Target, a cyanophage baseplate Pam3 plug gp18 domain-containing protein from Bacillales (possibly a single domain of it): MTEEYIDIDKNEIPYSFEIELAGEVFEFEVNYNQAHDFFTLDLFKNGGALVVGEKLILNRPLFRNRIDIQLPKVQIIPLDRANSATRITYENLNETVFLYVGEPDE

Starting binder, a 122-residue nanobody (VHH): QVQLQESGGGLVQPGGSLRLSCAASGYTISDYPMNWVRQAPGEGREWVSGIGRYLKQKYYADSVKGRFTIARDNVKNTLYLLMDSLKSDDTAVYYCARALGPSRNIDEFDYWGQGTQVTVSS

In silico complex, binder last:
Amino acid sequence: MTEEYIDIDKNEIPYSFEIELAGEVFEFEVNYNQAHDFFTLDLFKNGGALVVGEKLILNRPLFRNRIDIQLPKVQIIPLDRANSATRITYENLNETVFLYVGEPDE
Amino acid sequence: QVQLQESGGGLVQPGGSLRLSCAASGYTISDYPMNWVRQAPGEGREWVSGIGRYLKQKYYADSVKGRFTIARDNVKNTLYLLMDSLKSDDTAVYYCARALGPSRNIDEFDYWGQGTQVTVSS
């Protein structure tokens, strides 16, 4: 179980940040769809887009079903440790729902 | 007691480089987001760059992106700002500051250093 999570400053969306994951540097861009109340991430490496429009879904690991060797070699998954939310909302992201980072499942 | 102490400022020509340091004491620097803020003469404070806690998420104002690099050395408990391709508009007092959360709102920063002067020759 991981204790580390990606901080999202939802008041600054859309924005981007650099992050080192498993020894490799990536850039994420965070977007929010106001009409339908959901977030997306774009993932870049070395200036090139690897993934565009990855929707954040509660309890669903990011980038699942993708085999691109350039993707981060970690699990990133939005979770609510209190198990009270049914979906990610603007109000609960980075308040009670967090993007946890951990080892890939075996 | 939490203390932040900046150093490394000075006079440099346009196109030059400087490295600012911010030594933290009284806490572990990786436990909190850390930021650089600058204030040019006669102007308000402007957020420059930030680094997240544990995962080292790095953020930059558009005016410095590509020229400045924020870094943290957890062994030395020290925050850095590596400034390249300096311009006269970069002349300011540079402060490091601690945040409690991911906000870039400088009014929410709880501890500030005394600042270090950077002057890019005009």
């Amino acid at each position: 179980m991981t204790e580390e999570y990606i901080d999202i400053d939802k008041n600054e969306i859309p924005y981007s940040f650099e992050i080192e994951l498993a020894g490799e540097v990536f850039e994420f861009e965070v977007n929010y769809n106001q009409a339908h109340d959901f977030f997306t991430l774009d993932l870049f490496k070395n200036g090139g887009a690897l993934v565009v429009g990855e929707k954040l879904i509660l309890n669903r690991p990011l980038f699942r079903n993708r085999i691109d060797i350039q993707l981060p070699k970690v699990q990133i998954i939005p979770l609510d440790r209190a198990n009270s939310a049914t979906r990610i909302t603007y109000e609960n992201l980075n308040e009670t729902v967090f993007l946890y980072v951990g080892e890939p499942d075996e | 007691q939490v203390q932040l102490q900046e150093s490394g400022g000075g006079l440099v020509q346009p196109g030059g480089s400087l490295r600012l340091s911010c030594a933290a004491s009284g806490y572990t620097i990786s436990d909190y987001p850390m930021n650089w803020v600058r204030q040019a003469p006669g102007e308000g404070r402007e957020w420059v760059s930030g680094i997240g806690r544990y995962l080292k998420q790095k953020y930059y104002a558009d005016s410095v992106k590509g020229r400045f690099t924020i870094a943290r050395d957890n062994v030395k408990n020290t925050l850095y700002l590596l400034m390249d391709s300096l311009k006269s508009d970069d002349t300011a007092v540079y402060y490091c500051a601690r945040a409690l959360g991911p906000s870039r709102n400088i009014d929410e920063f709880d501890y500030w250093g005394q600042g270090t002067q950077v002057t890019v020759s005009s």

The site comprises the target's acidic N-terminal loop, around Glu4 to Asp9, and a neighbouring strand running from Tyr15 to Ile19. The binder meets it mainly through CDR2, with CDR3 lying beside target Asp7 and Asp9. Residues are numbered sequentially along each chain, not by an antibody scheme. All structures, and the effect of every swap, are inferred from computation rather than measured. Each mutant is built on and compared with the baseline, meaning the best design so far.

The first mutant carries Ser103→Thr in CDR3, where the serine only grazes target Asp9. Predicted affinity for the target, with the baseline as reference, is maintained. Threonine makes the same marginal contact, so its extra methyl group seems to add little, and the swap is not kept.

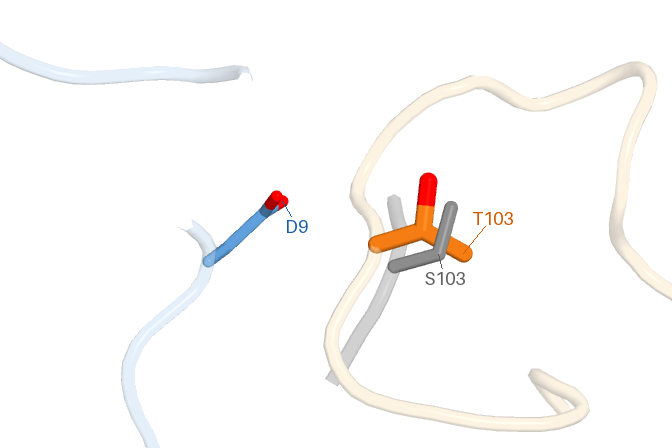
Ser103→Thr beside target Asp9, with the old side chain gray, the new one orange and target residues blue. Only one of the repeated predictions is pictured each time, with dashes for its possible hydrogen bonds; the text goes by what most predictions agree on, which may be fewer bonds.

Arg53→His/Ser103→Leu replaces an arginine that forms a salt bridge with target Asp7, along with the serine near target Asp9. Computationally, this binder binds unfavorably compared with the baseline. No reliable pose emerges. Histidine is shorter than arginine and mostly neutral, so loss of the salt bridge is a plausible cause, although the leucine may contribute.

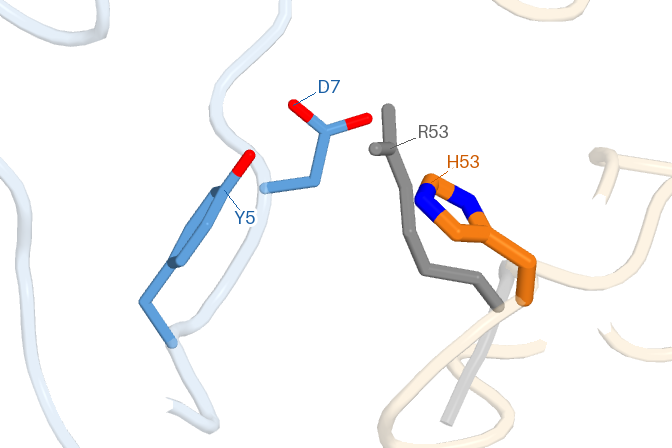
Arg53→His with target Tyr5 and Asp7.

Arg53→Trp/Gln57→Gly alters the same arginine and a glutamine that lies against target Ile6, Asp7, Phe17 and Ile19 while hydrogen bonding to the Asp7 backbone. Against the baseline, the mutant loses heavily on predicted affinity. Its placement is uncertain. Tryptophan has no charge and glycine no side chain, so either swap could be responsible.

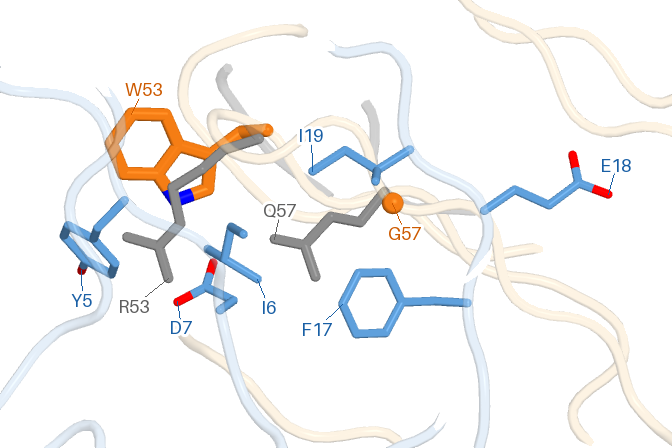
Arg53→Trp/Gln57→Gly laid onto the baseline pose, with target Tyr5 to Asp7 and Phe17 to Ile19.

In Arg53→His/Arg104→Tyr, the partner of target Asp7 changes together with a CDR3 arginine that brushes target Asp9, Glu12, Tyr15 and Ser16. Predicted affinity decreases sharply from the baseline. The new contacts cannot be assigned with confidence. Withdrawing two positive charges from an acidic surface is probably costly, but their shares cannot be separated.

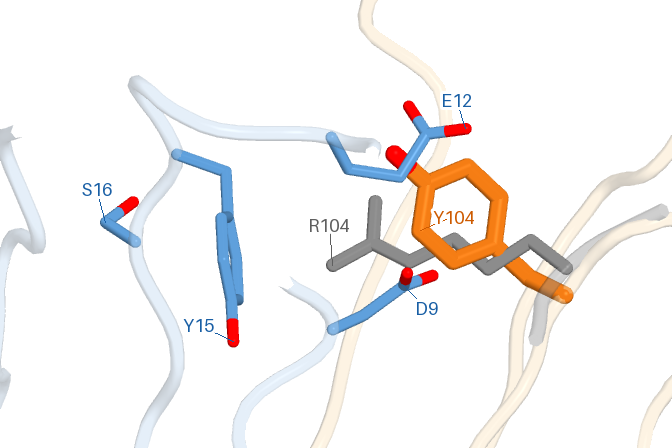
Arg104→Tyr laid onto the baseline pose, with target Asp9, Glu12, Tyr15 and Ser16.

Gln57→Lys changes only the glutamine that sits between the target's loop and strand and bonds to its Asp7 backbone. Computed binding is far less favorable than the baseline's. The model finds no dependable pose. Lysine would plausibly bury a charge among target Ile6, Phe17 and Ile19 while giving up the amide's hydrogen-bonding geometry.

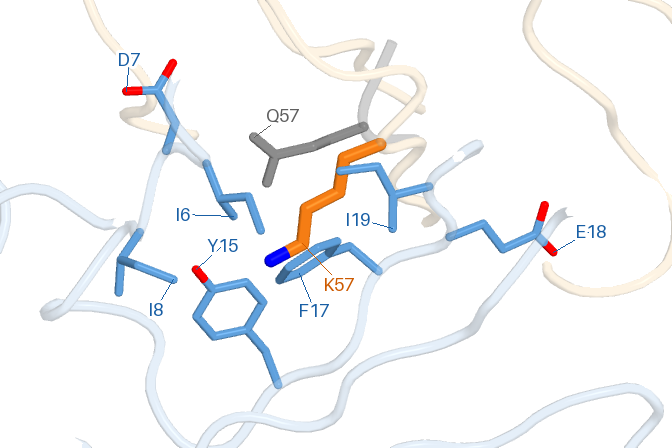
Gln57→Lys laid onto the baseline pose, near target Ile6, Asp7, Phe17 and Ile19.

Arg53→Gly/Tyr59→Ala shortens both the arginine paired with target Asp7 and a tyrosine resting on target Tyr15 and Phe17. The mutant loses to the baseline by a wide margin on predicted affinity. Its binding geometry is unresolved. A missing salt bridge, reduced aromatic packing or a more flexible CDR2 could each play a part.

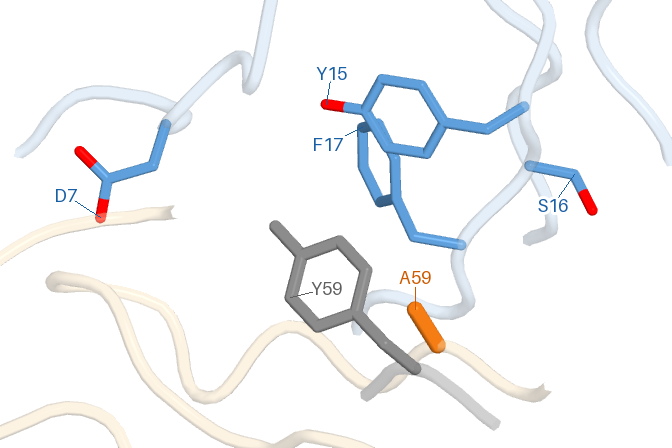
Tyr59→Ala with target Asp7, Tyr15, Ser16 and Phe17.

Leu55→Ile exchanges a leucine nestled among target Glu4, Tyr5, Ile6 and Ile19 for its isomer. Relative to the baseline, modelled affinity decreases. The mutant cannot be placed reliably. Because size and hydrophobicity hardly change, shape is the likely issue: isoleucine branches closer to the backbone. The starting design remains the baseline.

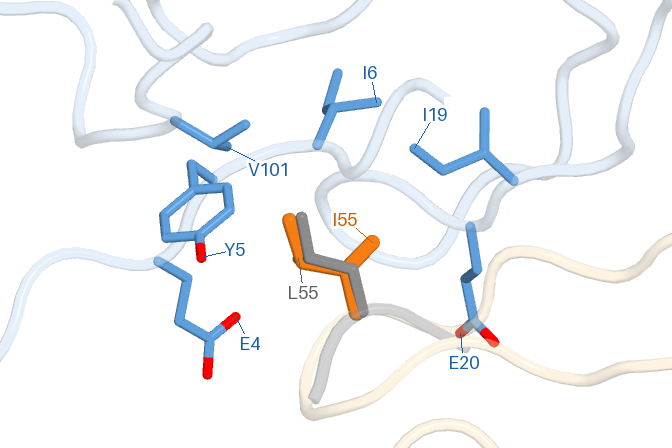
Leu55→Ile near target Glu4, Tyr5, Ile6 and Ile19.

Tyr54→Arg replaces a CDR2 tyrosine that only skims target Glu4. Computationally, the mutant binds favorably compared with the baseline. Arg54 settles against Glu4, and binder Arg53 gains a hydrogen bond to target Tyr5. A long, positive side chain probably suits this acidic loop better than an aromatic ring does. The swap is carried forward.

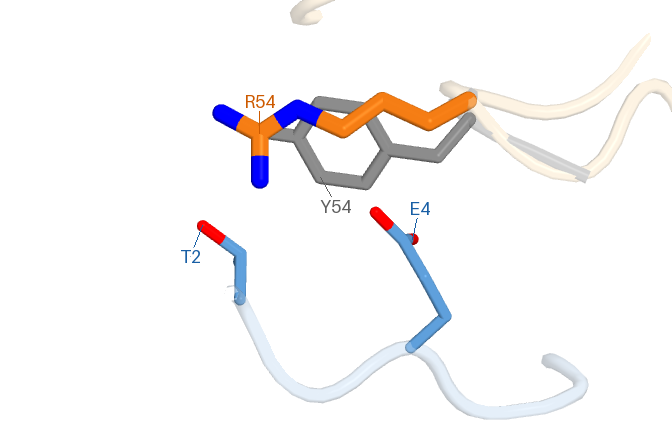
Tyr54→Arg with target Thr2 and Glu4.

Gln57→Met returns to the glutamine that contacts target Ile6, Phe17 and Ile19 and bonds to the Asp7 backbone. Against the new baseline, the mutant loses on predicted affinity. Methionine keeps the packing but not the hydrogen bond, while binder Lys56 gains packing and a backbone hydrogen bond with target Glu20. Those gains apparently do not compensate, suggesting that the amide does more than fill space.

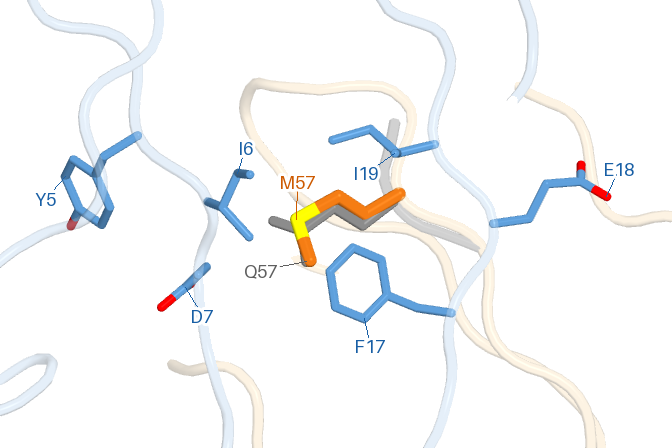
Gln57→Met near target Ile6, Asp7, Phe17 and Ile19.

Lys56→Gly changes a lysine that, in the baseline, forms a salt bridge with target Glu20. Predicted affinity increases, and the swap is kept. Gly56 makes only glancing contact with target Glu18, and binder Gln57 no longer packs against target Asp7, but binder Arg54 now forms a salt bridge with target Glu4. Glycine's backbone freedom may let CDR2 settle in a way that outweighs the lost charge pair.

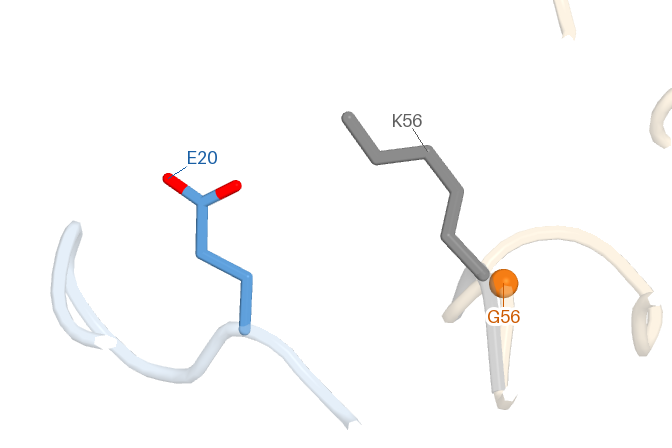
Lys56→Gly with target Glu20.

Pro102→Thr alters a CDR3 proline lying against target Asp7, Ile8 and Asp9. In the computation, this binder binds more favorably than the baseline and replaces it. Threonine touches the same residues, so the contacts do not explain the gain. Release of proline's backbone constraint is one possibility.

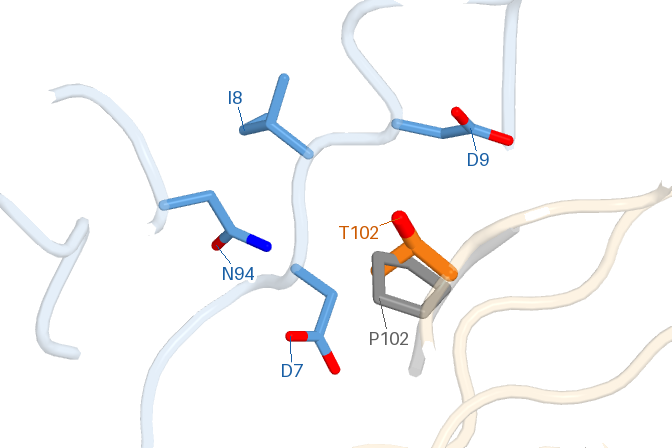
Pro102→Thr with target Asp7, Ile8, Asp9 and Asn94.

Leu55→Tyr puts an aromatic ring in place of the leucine, which by now touches target Val101 as well as Glu4, Tyr5, Ile6 and Ile19. Against the baseline, the mutant loses badly on predicted affinity. No trustworthy pose is obtained. Tyrosine is probably too long and rigid for a recess that accommodates leucine.

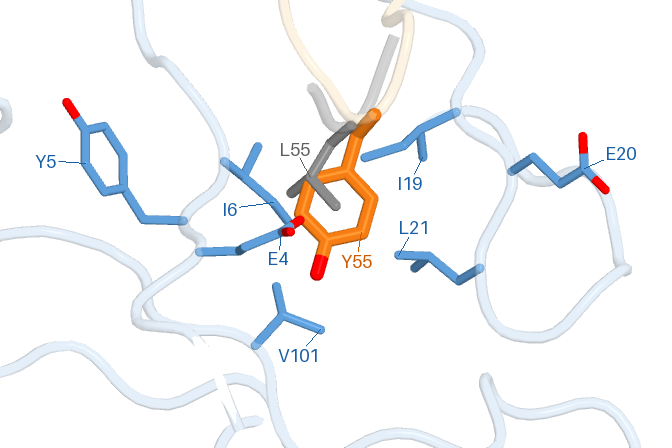
Leu55→Tyr near target Glu4, Tyr5, Ile6, Ile19 and Val101.

Lys58→Tyr changes a residue whose backbone hydrogen bonds to that of target Glu18. Modelled affinity falls below the baseline's. The bond survives and tyrosine adds packing against Glu18, so the contacts alone do not account for the decline. The lysine's charge may help at longer range near this acidic surface.

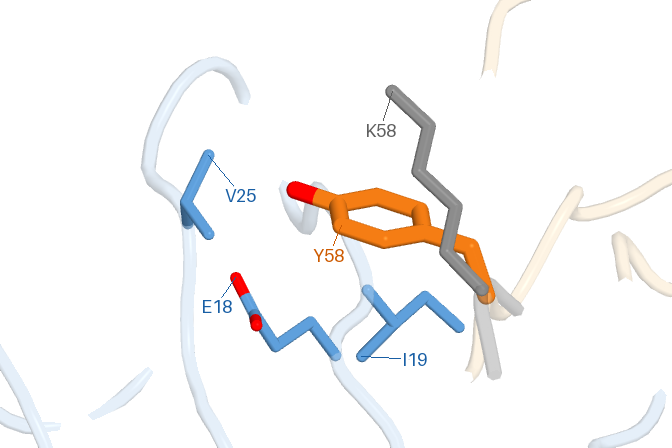
Lys58→Tyr with target Glu18, Ile19 and Val25.

Arg104→Val replaces the CDR3 arginine, which in this baseline leans on target Glu12 and Tyr15. Computationally, the mutant binds less favorably than the baseline. Valine retains Glu12 but not Tyr15, and binder Leu55 loses contact with target Val101. Arginine's reach, and perhaps its charge, appears useful at this edge of the site.

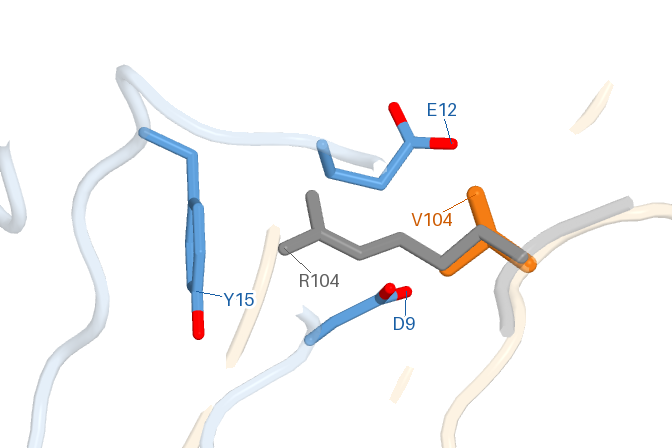
Arg104→Val with target Asp9, Glu12 and Tyr15.

Arg54→Lys/Leu55→Asn swaps the arginine paired with target Glu4 and the leucine lodged between the target's loop and Ile19. The mutant loses to the baseline on predicted affinity. Lys54 holds no stable contact, and binder Arg53 stops packing against target Tyr5. Asn55 hydrogen bonds to the Tyr5 backbone but packs only against Ile19. Both the lost salt bridge and the thinner hydrophobic contact may contribute.

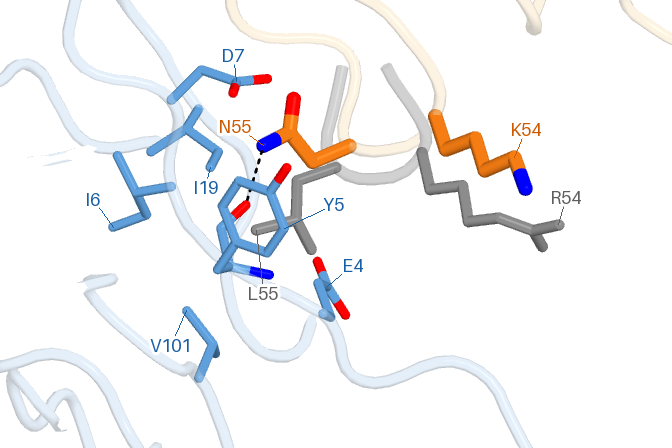
Arg54→Lys/Leu55→Asn with target Glu4 to Asp7, Ile19 and Val101.

Tyr59→Thr/Ser103→Thr changes the tyrosine on target Tyr15 and Phe17 and the serine at the fringe of target Asp9. Predicted affinity increases over the baseline, and both swaps are kept. Each threonine retains its predecessor's partners, leaving the gain unexplained by contacts. Ser103→Thr alone makes little difference in the starting design, which points tentatively to Thr59, whose compact side chain may fit the target's rings more easily.

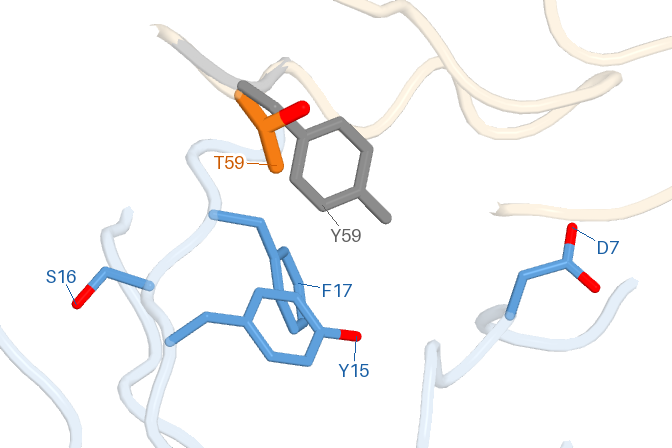
Tyr59→Thr with target Asp7, Tyr15, Ser16 and Phe17.

Leu55→Tyr is made on this updated baseline, where leucine still contacts target Glu4, Tyr5, Ile6, Ile19 and Val101. Computed binding is much less favorable, and the swap is discarded. Tyrosine keeps most of these partners but leaves target Ile6 and reaches Leu21, consistent with a ring that cannot sit where leucine does.

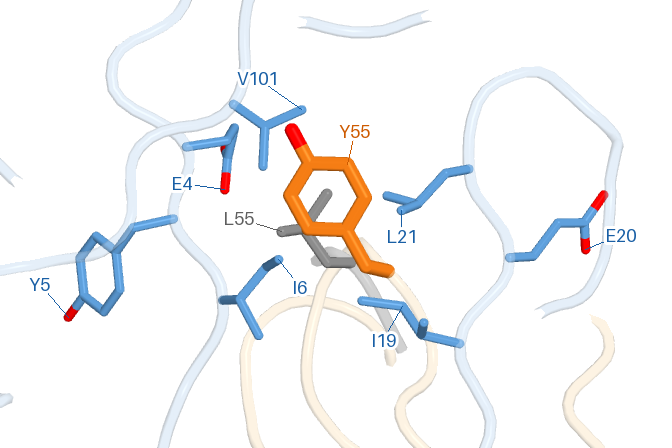
Leu55→Tyr near target Tyr5, Ile6, Ile19, Leu21 and Val101.

The best design overall carries Tyr54→Arg/Lys56→Gly/Tyr59→Thr/Pro102→Thr/Ser103→Thr. It is predicted to bind far better than the starting nanobody, and its interface is modelled with confidence.

Its sequence is: QVQLQESGGGLVQPGGSLRLSCAASGYTISDYPMNWVRQAPGEGREWVSGIGRRLGQKTYADSVKGRFTIARDNVKNTLYLLMDSLKSDDTAVYYCARALGTTRNIDEFDYWGQGTQVTVSS

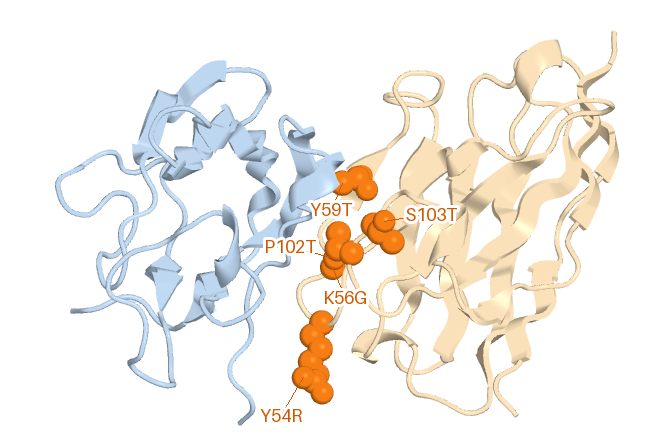
The final complex, with the target pale blue, the binder pale orange and side chains that differ from the start as orange spheres.

The predictions favor a binder whose CDR2 spans the target's acidic loop and the adjacent strand. At the centre, binder Leu55 fits against target Tyr5, Ile6, Ile19 and Val101, while binder Gln57 combines packing with a hydrogen bond to the target's Asp7 backbone. Arginines at binder positions 53 and 54 pair with target Asp7 and Glu4, respectively. Binder Lys58 bonds backbone to backbone with target Glu18, Thr59 rests on the target's Tyr15 and Phe17, and Arg104 reaches from CDR3 to target Glu12. The models also prefer glycine to lysine at binder position 56 and threonine to proline at 102, possibly for reasons of loop conformation.

In the binder, they disfavor an aromatic or β-branched residue at 55, lysine or methionine in place of the amide at 57, tyrosine at 58 and valine at 104. Every mutant lacking Arg53 also fares worse, although each carries a second swap. Positive charge appears useful where it faces the target's carboxylates, whereas the centre of the site favors uncharged side chains of closely matched shape.